# Minibinder edits against a MerR family transcriptional regulator from Actinomycetes

Target sequence: MTTVYALAVPARLSLDRFARQANLHPVMVRRYVALGLLDCSRDAAGELWFSPAAVRRVARVQRLHTDLSLNYTAIGLVMDLLDRVDELESALRRSQARGHEPADPEVPGSAA

Starting binder: MPETAEERIERRLRALAASYRQYRETGESPDEDDRMTEANVRLLRALRAAPRGHSDEFAEVLREILRVR

Backbone model:
């Protein structure tokens, strides 16, 4: 029969499961967190929890380290810059999906 | 107050520049995690050479990084 208790699937991984999925030693996972390259949450018992989506971030860090020989300070900078690129690309797609180019009242429109 | 993305980028850029300055002056890198390599120097130089008010060189540096494959 269908299991009811399977409906509460957590969207998070323990340290050991995350390390296995990311193909990264648990010691290095902790180091990436300490370096600000990887976010995690901590529960009341002190255990660390990771988003499955962060597996891709680890792979990017490893590629930057291997392919570009960057140290982790530089990798942190690059990761932040890549996040900005993603944000700008998303905004551009949203603008193009509207199909409109508002009249250019003007450049300075600083309203905010 | 949480740090903005721009503030974090500036902080990390300053940290990389400080590591470079120390390396130039002493010939020593910090620890293994922050060892200054030629690649780090090239990245720092490219980012510092970007023109003020113009981000074309900044985007070009990012594209170079993305093209490493």

All structures and binding outcomes here are computed predictions, untested by experiment.

## p.Asn40Ser

The edit p.Asn40Ser, in the binder's second helix, is expected to enhance affinity greatly. Asn40 rests against target Leu70 and Asn71 and hydrogen bonds to the Asn71 backbone. Serine gives up the packing, keeps that bond and adds another to Asn71, while binder Asp34 trades a bond to target Asn71 for one to the Thr73 backbone. A small hydroxyl side chain probably fits more easily against this target loop. The variant becomes the parent, the design on which further edits are made.

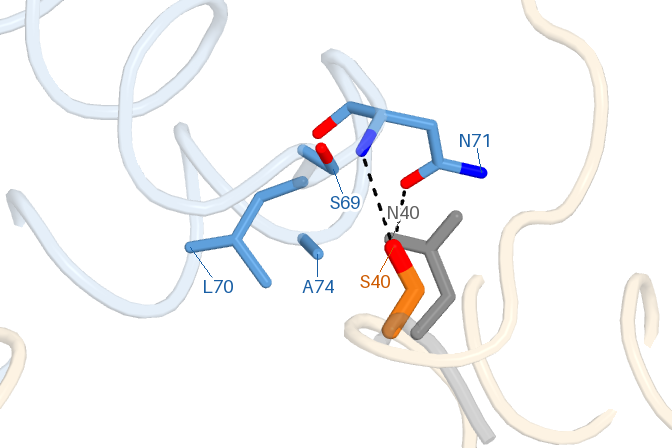
The p.Asn40Ser edit beside target Leu70 and Asn71, with the old side chain gray, the new one orange and target residues blue. In every panel, a dashed line is a polar contact in that particular model; a bond that most other predictions lack is treated as absent in the text.

## p.Glu28Ser + p.Ser40Asp + p.Ala50Val + p.Glu64Ala

Together, p.Glu28Ser + p.Ser40Asp + p.Ala50Val + p.Glu64Ala are expected to reduce affinity. Binder positions 28, 50 and 64 have no lasting target contact before or after. Asp40 keeps both hydrogen bonds to target Asn71 and adds packing, but binder Thr37 stops packing against target Ser69. A larger, charged group may suit this spot poorly, although the other edits could contribute. The parent is retained.

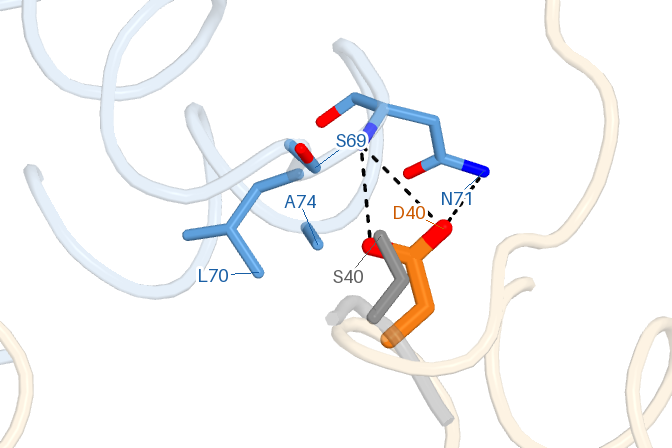
The p.Ser40Asp edit with target Ser69, Leu70 and Asn71.

## p.Arg8Tyr + p.Arg12Asn + p.Ser40Gln + p.Leu43Met

The variant p.Arg8Tyr + p.Arg12Asn + p.Ser40Gln + p.Leu43Met is expected to reduce affinity severely and has no reliable modelled placement. In the parent, both first-helix arginines form salt bridges with target Asp80, which neutral replacements cannot do. Glutamine also adds bulk by target Asn71, and methionine alters the side chain facing target Ala74 and Val78. Any of these could matter, and none is kept.

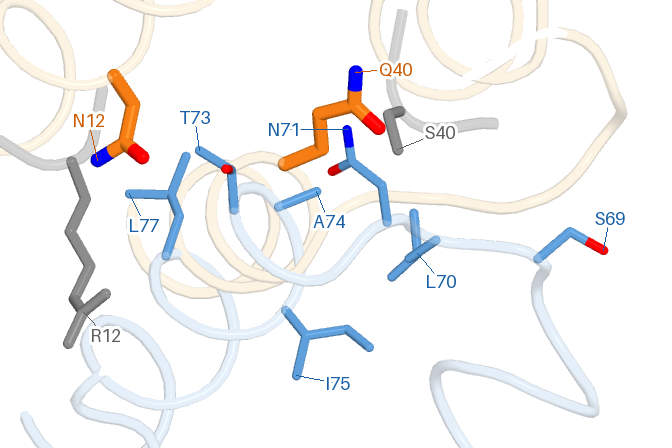
The p.Arg12Asn and p.Ser40Gln edits overlaid on the parent's pose, with target Asn71, Thr73 and Leu77.

## p.Arg35Pro + p.Leu47Tyr + p.Leu66Arg + p.Arg69Ala

Combining p.Arg35Pro + p.Leu47Tyr + p.Leu66Arg + p.Arg69Ala is expected to enhance affinity. In the binder's third helix, Leu66 only grazes target Leu82, whereas Arg66 forms a salt bridge with target Glu89. At the binder's C-terminus, Arg69 sits near the like charge of target Arg60; alanine packs there instead and keeps the backbone bond to target Arg63.

Pro35 preserves the loop's backbone bond to target Asn71, and Tyr47 retains contact with target Leu81 but loses Leu77. Better charge matching is a plausible cause, though no edit is isolated. All four enter the parent.

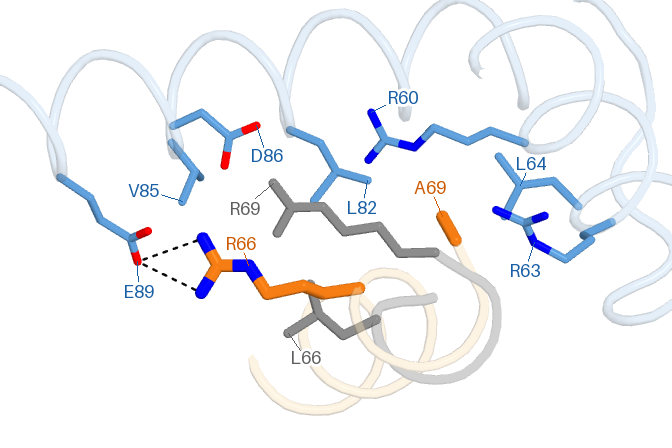
The p.Arg69Ala and p.Leu66Arg edits with target Arg60, Arg63, Leu82 and Glu89.

## p.Met36Leu + p.Ser40Asn

With p.Met36Leu + p.Ser40Asn, a large reduction in affinity is expected. Binder loop residue 36 only brushes target Asn71 in either form. The restored Asn40 makes both of serine's hydrogen bonds and adds packing, while binder Tyr47 and Ala69 lose packing on target Leu81 and Arg60. Read alongside the first variant, this suggests that small size at position 40 matters more than the extra bond. The parent stands.

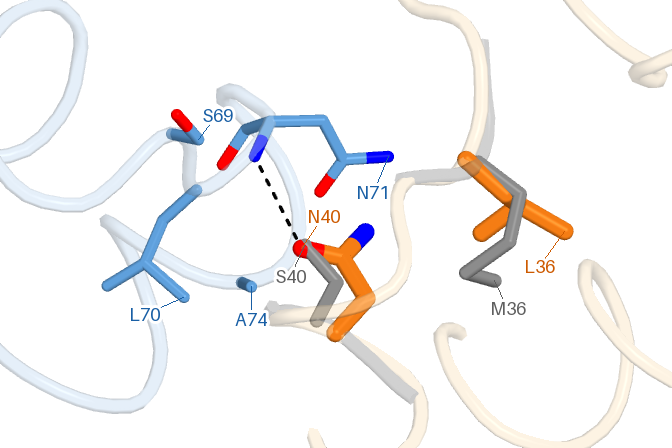
The p.Ser40Asn and p.Met36Leu edits near target Ser69, Leu70 and Asn71.

## p.Arg12Asn + p.Thr37Glu

The pair p.Arg12Asn + p.Thr37Glu is expected to reduce affinity sharply, leaving the binding mode uncertain. In the parent, Arg12 bonds to the backbones of target Leu35 and Gly36, lies across Gly76 and Leu77, and pairs with Asp80. Asparagine lacks the reach and charge for this combination. Glutamate also removes the Thr37 hydroxyl, the likely donor to the target Ser69 backbone. Both edits are dropped.

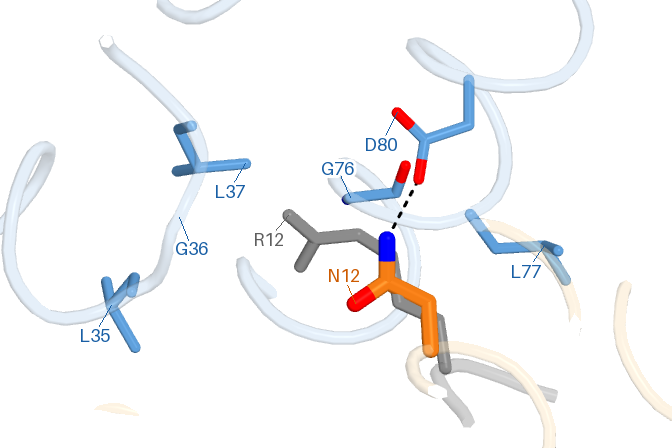
The p.Arg12Asn edit with target Leu35, Gly36, Leu77 and Asp80.

## p.Leu16Met + p.Ala69Gly

For p.Leu16Met + p.Ala69Gly, the expectation is much reduced affinity. Met16, in the binder's first helix, covers target Thr73 and Ala74 just as leucine does. Gly69 loses the backbone bond to target Arg63 and scarcely reaches Arg60. Glycine's flexibility may loosen the binder's end, though methionine could share the cost. The parent is unchanged.

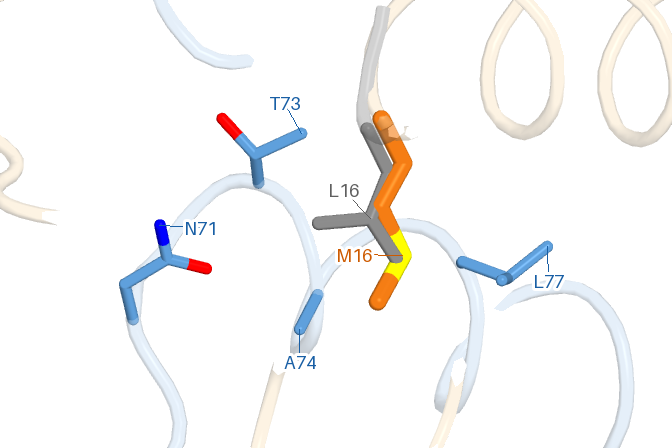
The p.Leu16Met edit with target Thr73, Ala74 and Leu77.

## p.Leu16Met + p.Val68Ile

The variant p.Leu16Met + p.Val68Ile is expected to reduce affinity. Met16 adds contact with target Leu77, and Ile68, in the binder's third helix, keeps valine's contacts with target Arg63 and Leu68. The contacts do not explain the decline. Both Met16 variants fare worse, hinting that the less flexible leucine is preferred. Neither edit is kept.

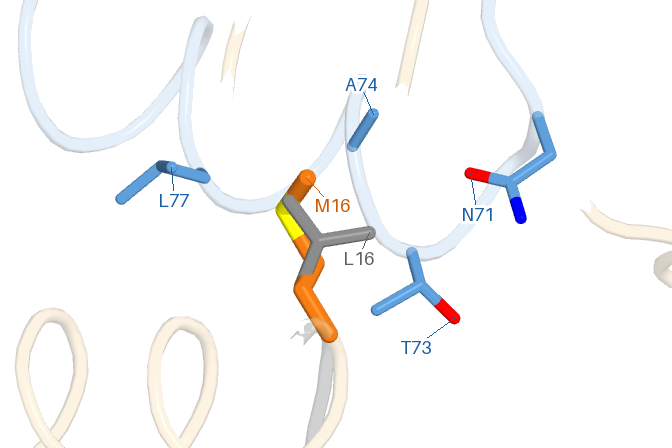
The p.Leu16Met edit near target Asn71, Thr73, Ala74 and Leu77.

## p.Ile9Leu + p.Asp34Thr + p.Arg66Tyr + p.Val68Ile

Introducing p.Ile9Leu + p.Asp34Thr + p.Arg66Tyr + p.Val68Ile is expected to reduce affinity greatly. Binder Asp34 hydrogen bonds to the backbones of target Tyr72 and Thr73 and to the Thr73 side chain, as suits a carboxylate capping the start of a helix. Threonine loses these bonds.

Tyr66 exchanges the salt bridge to target Glu89 for packing on Leu82, Ile68 loses target Arg63, and Leu9 shifts from target Asp80 toward Leu77. The polar losses probably add up, and the parent stays.

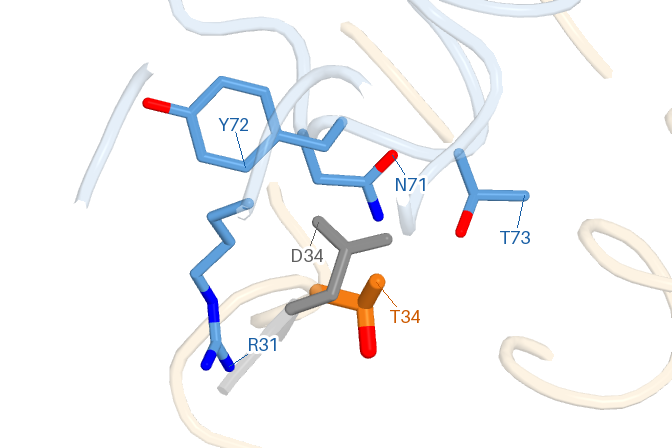
The p.Asp34Thr edit with target Asn71, Tyr72 and Thr73.

## p.Asp34Asn + p.Ser40Gln + p.Ile65Val + p.Arg66Lys

The set p.Asp34Asn + p.Ser40Gln + p.Ile65Val + p.Arg66Lys is expected to reduce affinity steeply and yields no dependable model of the complex. Asn34 removes the charge beside target Tyr72 and Thr73, and Gln40 may crowd target Asn71. Val65 trims a side chain facing target Leu68 and Val78, while Lys66 conserves the charge facing Glu89. The first two look the likelier causes, but all four are discarded.

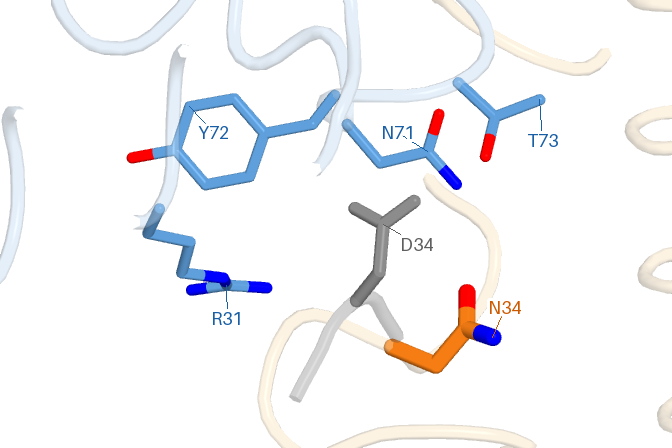
The p.Asp34Asn edit overlaid on the parent's pose, with target Asn71, Tyr72 and Thr73.

## p.Leu43Ile + p.Ala69Trp

With p.Leu43Ile + p.Ala69Trp, affinity is expected to stay about the same. Ile43, in the binder's second helix, keeps target Leu70 and Val78 but loses Ala74. Trp69 adds a backbone bond to target Arg60 and packing on Met79 and Leu82. The terminus appears to have room for a large ring, though the two edits could offset each other. The parent is retained.

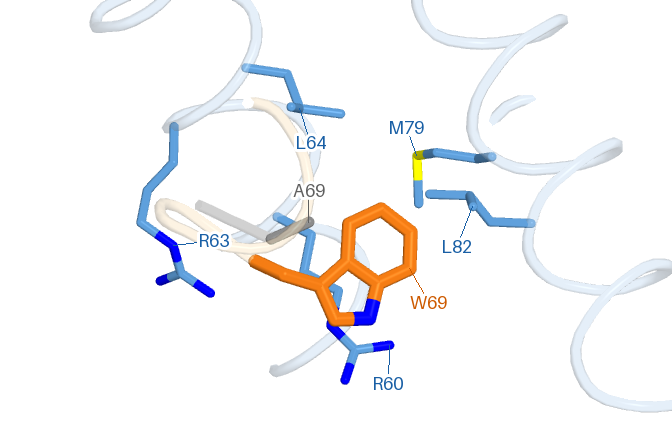
The p.Ala69Trp edit with target Arg60, Arg63, Met79 and Leu82.

## p.Arg12Ile + p.Leu62Met

A large reduction in affinity is expected from p.Arg12Ile + p.Leu62Met, and the binder cannot be placed reliably. Isoleucine can supply neither Arg12's salt bridge to target Asp80 nor its bonds to the target Leu35 and Gly36 backbones. Binder Leu62 has only marginal contact with target Leu82, making the arginine the likelier loss. Neither edit is carried forward.

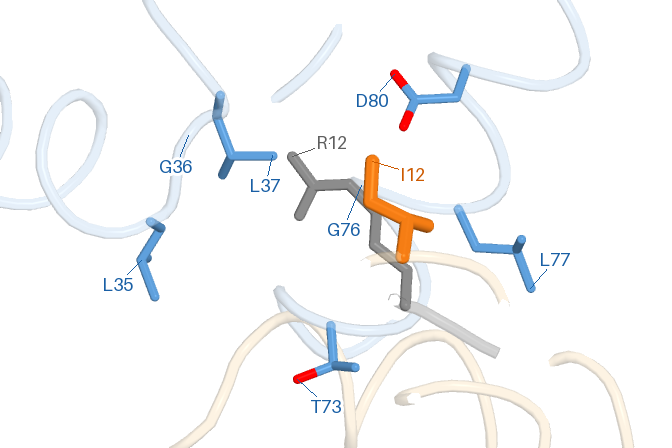
The p.Arg12Ile edit overlaid on the parent's pose, with target Leu35, Gly36 and Asp80.

## p.Leu43Val + p.Tyr47Glu + p.Phe58Ile + p.Val68Ile

Jointly, p.Leu43Val + p.Tyr47Glu + p.Phe58Ile + p.Val68Ile are expected to reduce affinity severely, with no trustworthy bound arrangement. Glu47 puts a charge where tyrosine meets nonpolar target Leu81, a plausible mismatch. Val43 and Ile58 shrink side chains near target Val78 and Leu81, and Ile68 enlarges one beside target Arg63. Their effects cannot be separated, and the parent stands.

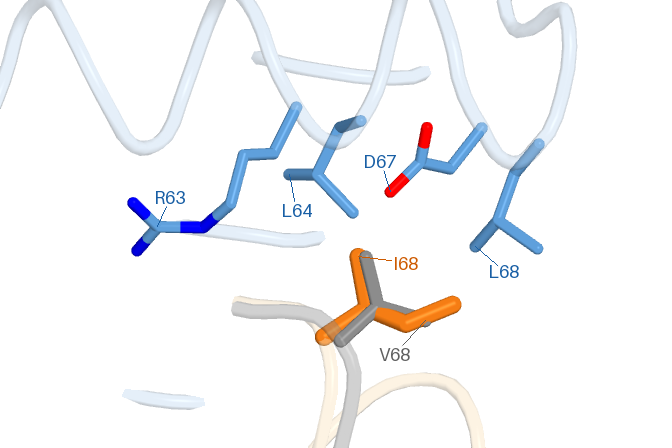
The p.Val68Ile edit with target Arg63, Leu64, Asp67 and Leu68.

## p.Ile65Val

Alone, p.Ile65Val is expected to leave affinity essentially unchanged. This third-helix residue keeps target Val78 and exchanges target Leu68 for Leu64 and Leu82, and binder residues 62, 66 and 68 gain packing. The nonpolar patch seems to accept either side chain, so this edit is unlikely to explain the earlier decline that included it. The parent keeps Ile65.

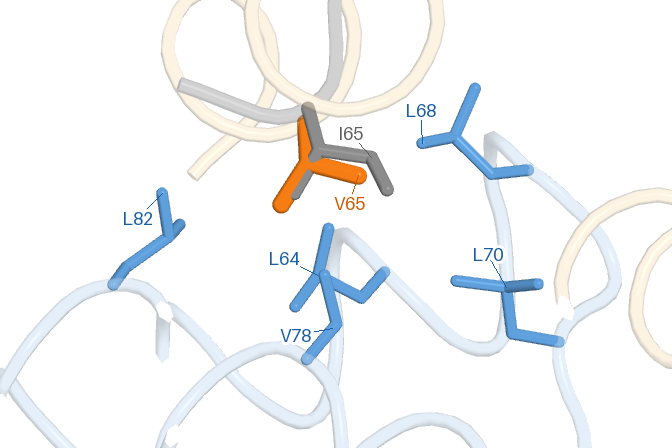
The p.Ile65Val edit among target Leu64, Leu68, Val78 and Leu82.

## p.Leu43Val + p.Pro51Arg

The pair p.Leu43Val + p.Pro51Arg is expected to enhance affinity. Val43 keeps target Val78 but gives up Leu70 and Ala74. Binder Tyr47 gains target Leu77, and binder Leu62 and Arg66 gain target Leu82, while Ile65 loses target Leu68. The smaller valine may let the helices settle differently. Position 51 has no stable target contact either way, but replacing proline could affect the binder's second helix, so credit remains undivided. Both edits join the parent.

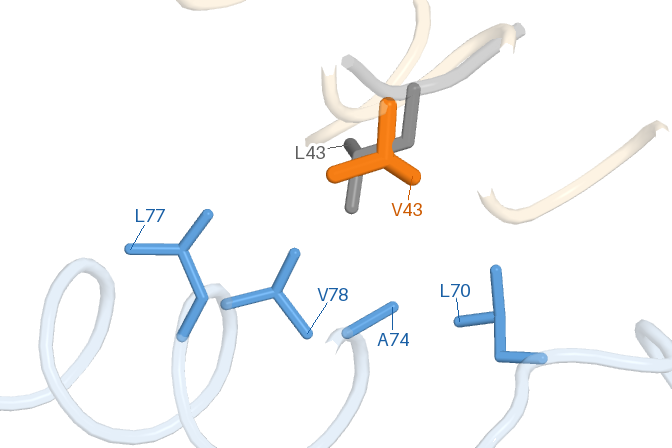
The p.Leu43Val edit with target Leu70, Ala74, Leu77 and Val78.

## p.Pro35Val + p.Ala39Arg + p.Tyr47Trp + p.Arg66Tyr

The variant p.Pro35Val + p.Ala39Arg + p.Tyr47Trp + p.Arg66Tyr is expected to reduce affinity greatly. Tyr66 still touches target Leu82 but loses the salt bridges that arginine now makes with Asp86 and Glu89. Val35 loses the backbone bond to target Asn71, and Trp47 loses target Leu77. Arg39, in the binder's second helix, adds target Leu68 to its Ser69 contact, apparently without compensating. The parent is unchanged.

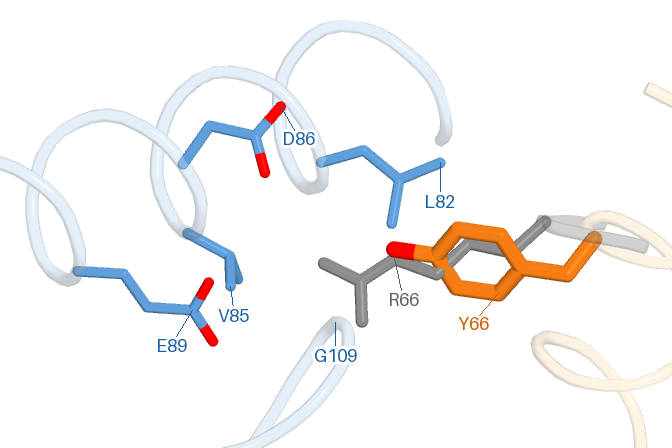
The p.Arg66Tyr edit with target Leu82, Asp86 and Glu89.

## p.Asp33Leu

The edit p.Asp33Leu is expected to have little effect on affinity. This binder loop residue bonds to target Arg31 through its backbone, which probably explains the tolerance. Leucine keeps that bond and adds packing, while binder Asp31 gains a salt bridge to target Arg31. The edit is not adopted.

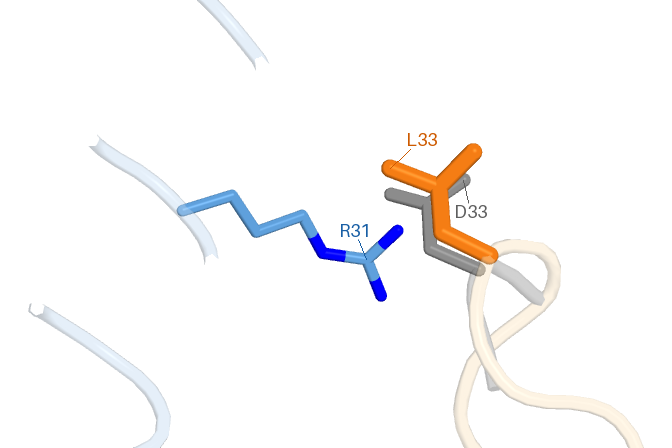
The p.Asp33Leu edit beside target Arg31.

## The resulting design

The best design carries p.Arg35Pro + p.Asn40Ser + p.Leu43Val + p.Leu47Tyr + p.Pro51Arg + p.Leu66Arg + p.Arg69Ala. It has a confidently modelled interface and is expected to bind much more tightly than the starting binder.

Final binder: MPETAEERIERRLRALAASYRQYRETGESPDEDDPMTEASVRVLRAYRAARRGHSDEFAEVLREIRRVA

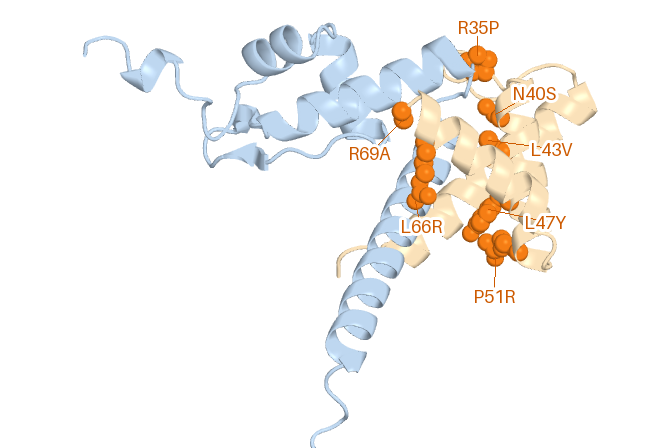
The whole final complex, with the target pale blue, the binder pale orange and side chains that differ from the start as orange spheres.

## What the predictions favor

Along the target loop from Ser69 into Thr73, the predictions favor compact hydrogen-bonding residues on the binder: Asp34, Thr37 and Ser40, with Pro35 contributing its backbone. Serine at 40 is the only gain isolated by a single edit; most other preferences are inferred from combinations.

Charges are best matched locally. Binder Arg8 and Arg12 meet target Asp80, and binder Arg66 meets target Asp86 and Glu89. Near target Arg60 and Arg63, a neutral terminal residue such as alanine is favored.

The nonpolar target face around Leu64, Leu68, Ala74, Leu77, Val78, Leu81 and Leu82 takes hydrophobic side chains at binder positions 9, 13, 16, 43, 47, 58, 62, 65 and 68. Valine suffices at 43 and 65, and additional contact alone does not ensure a predicted gain.

The predictions argue against replacing Arg12 or Asp34, enlarging Ser40, or placing tyrosine at 66. With weaker evidence, they also disfavor methionine at 16, glutamate at 47, isoleucine at 68 and glycine at 69.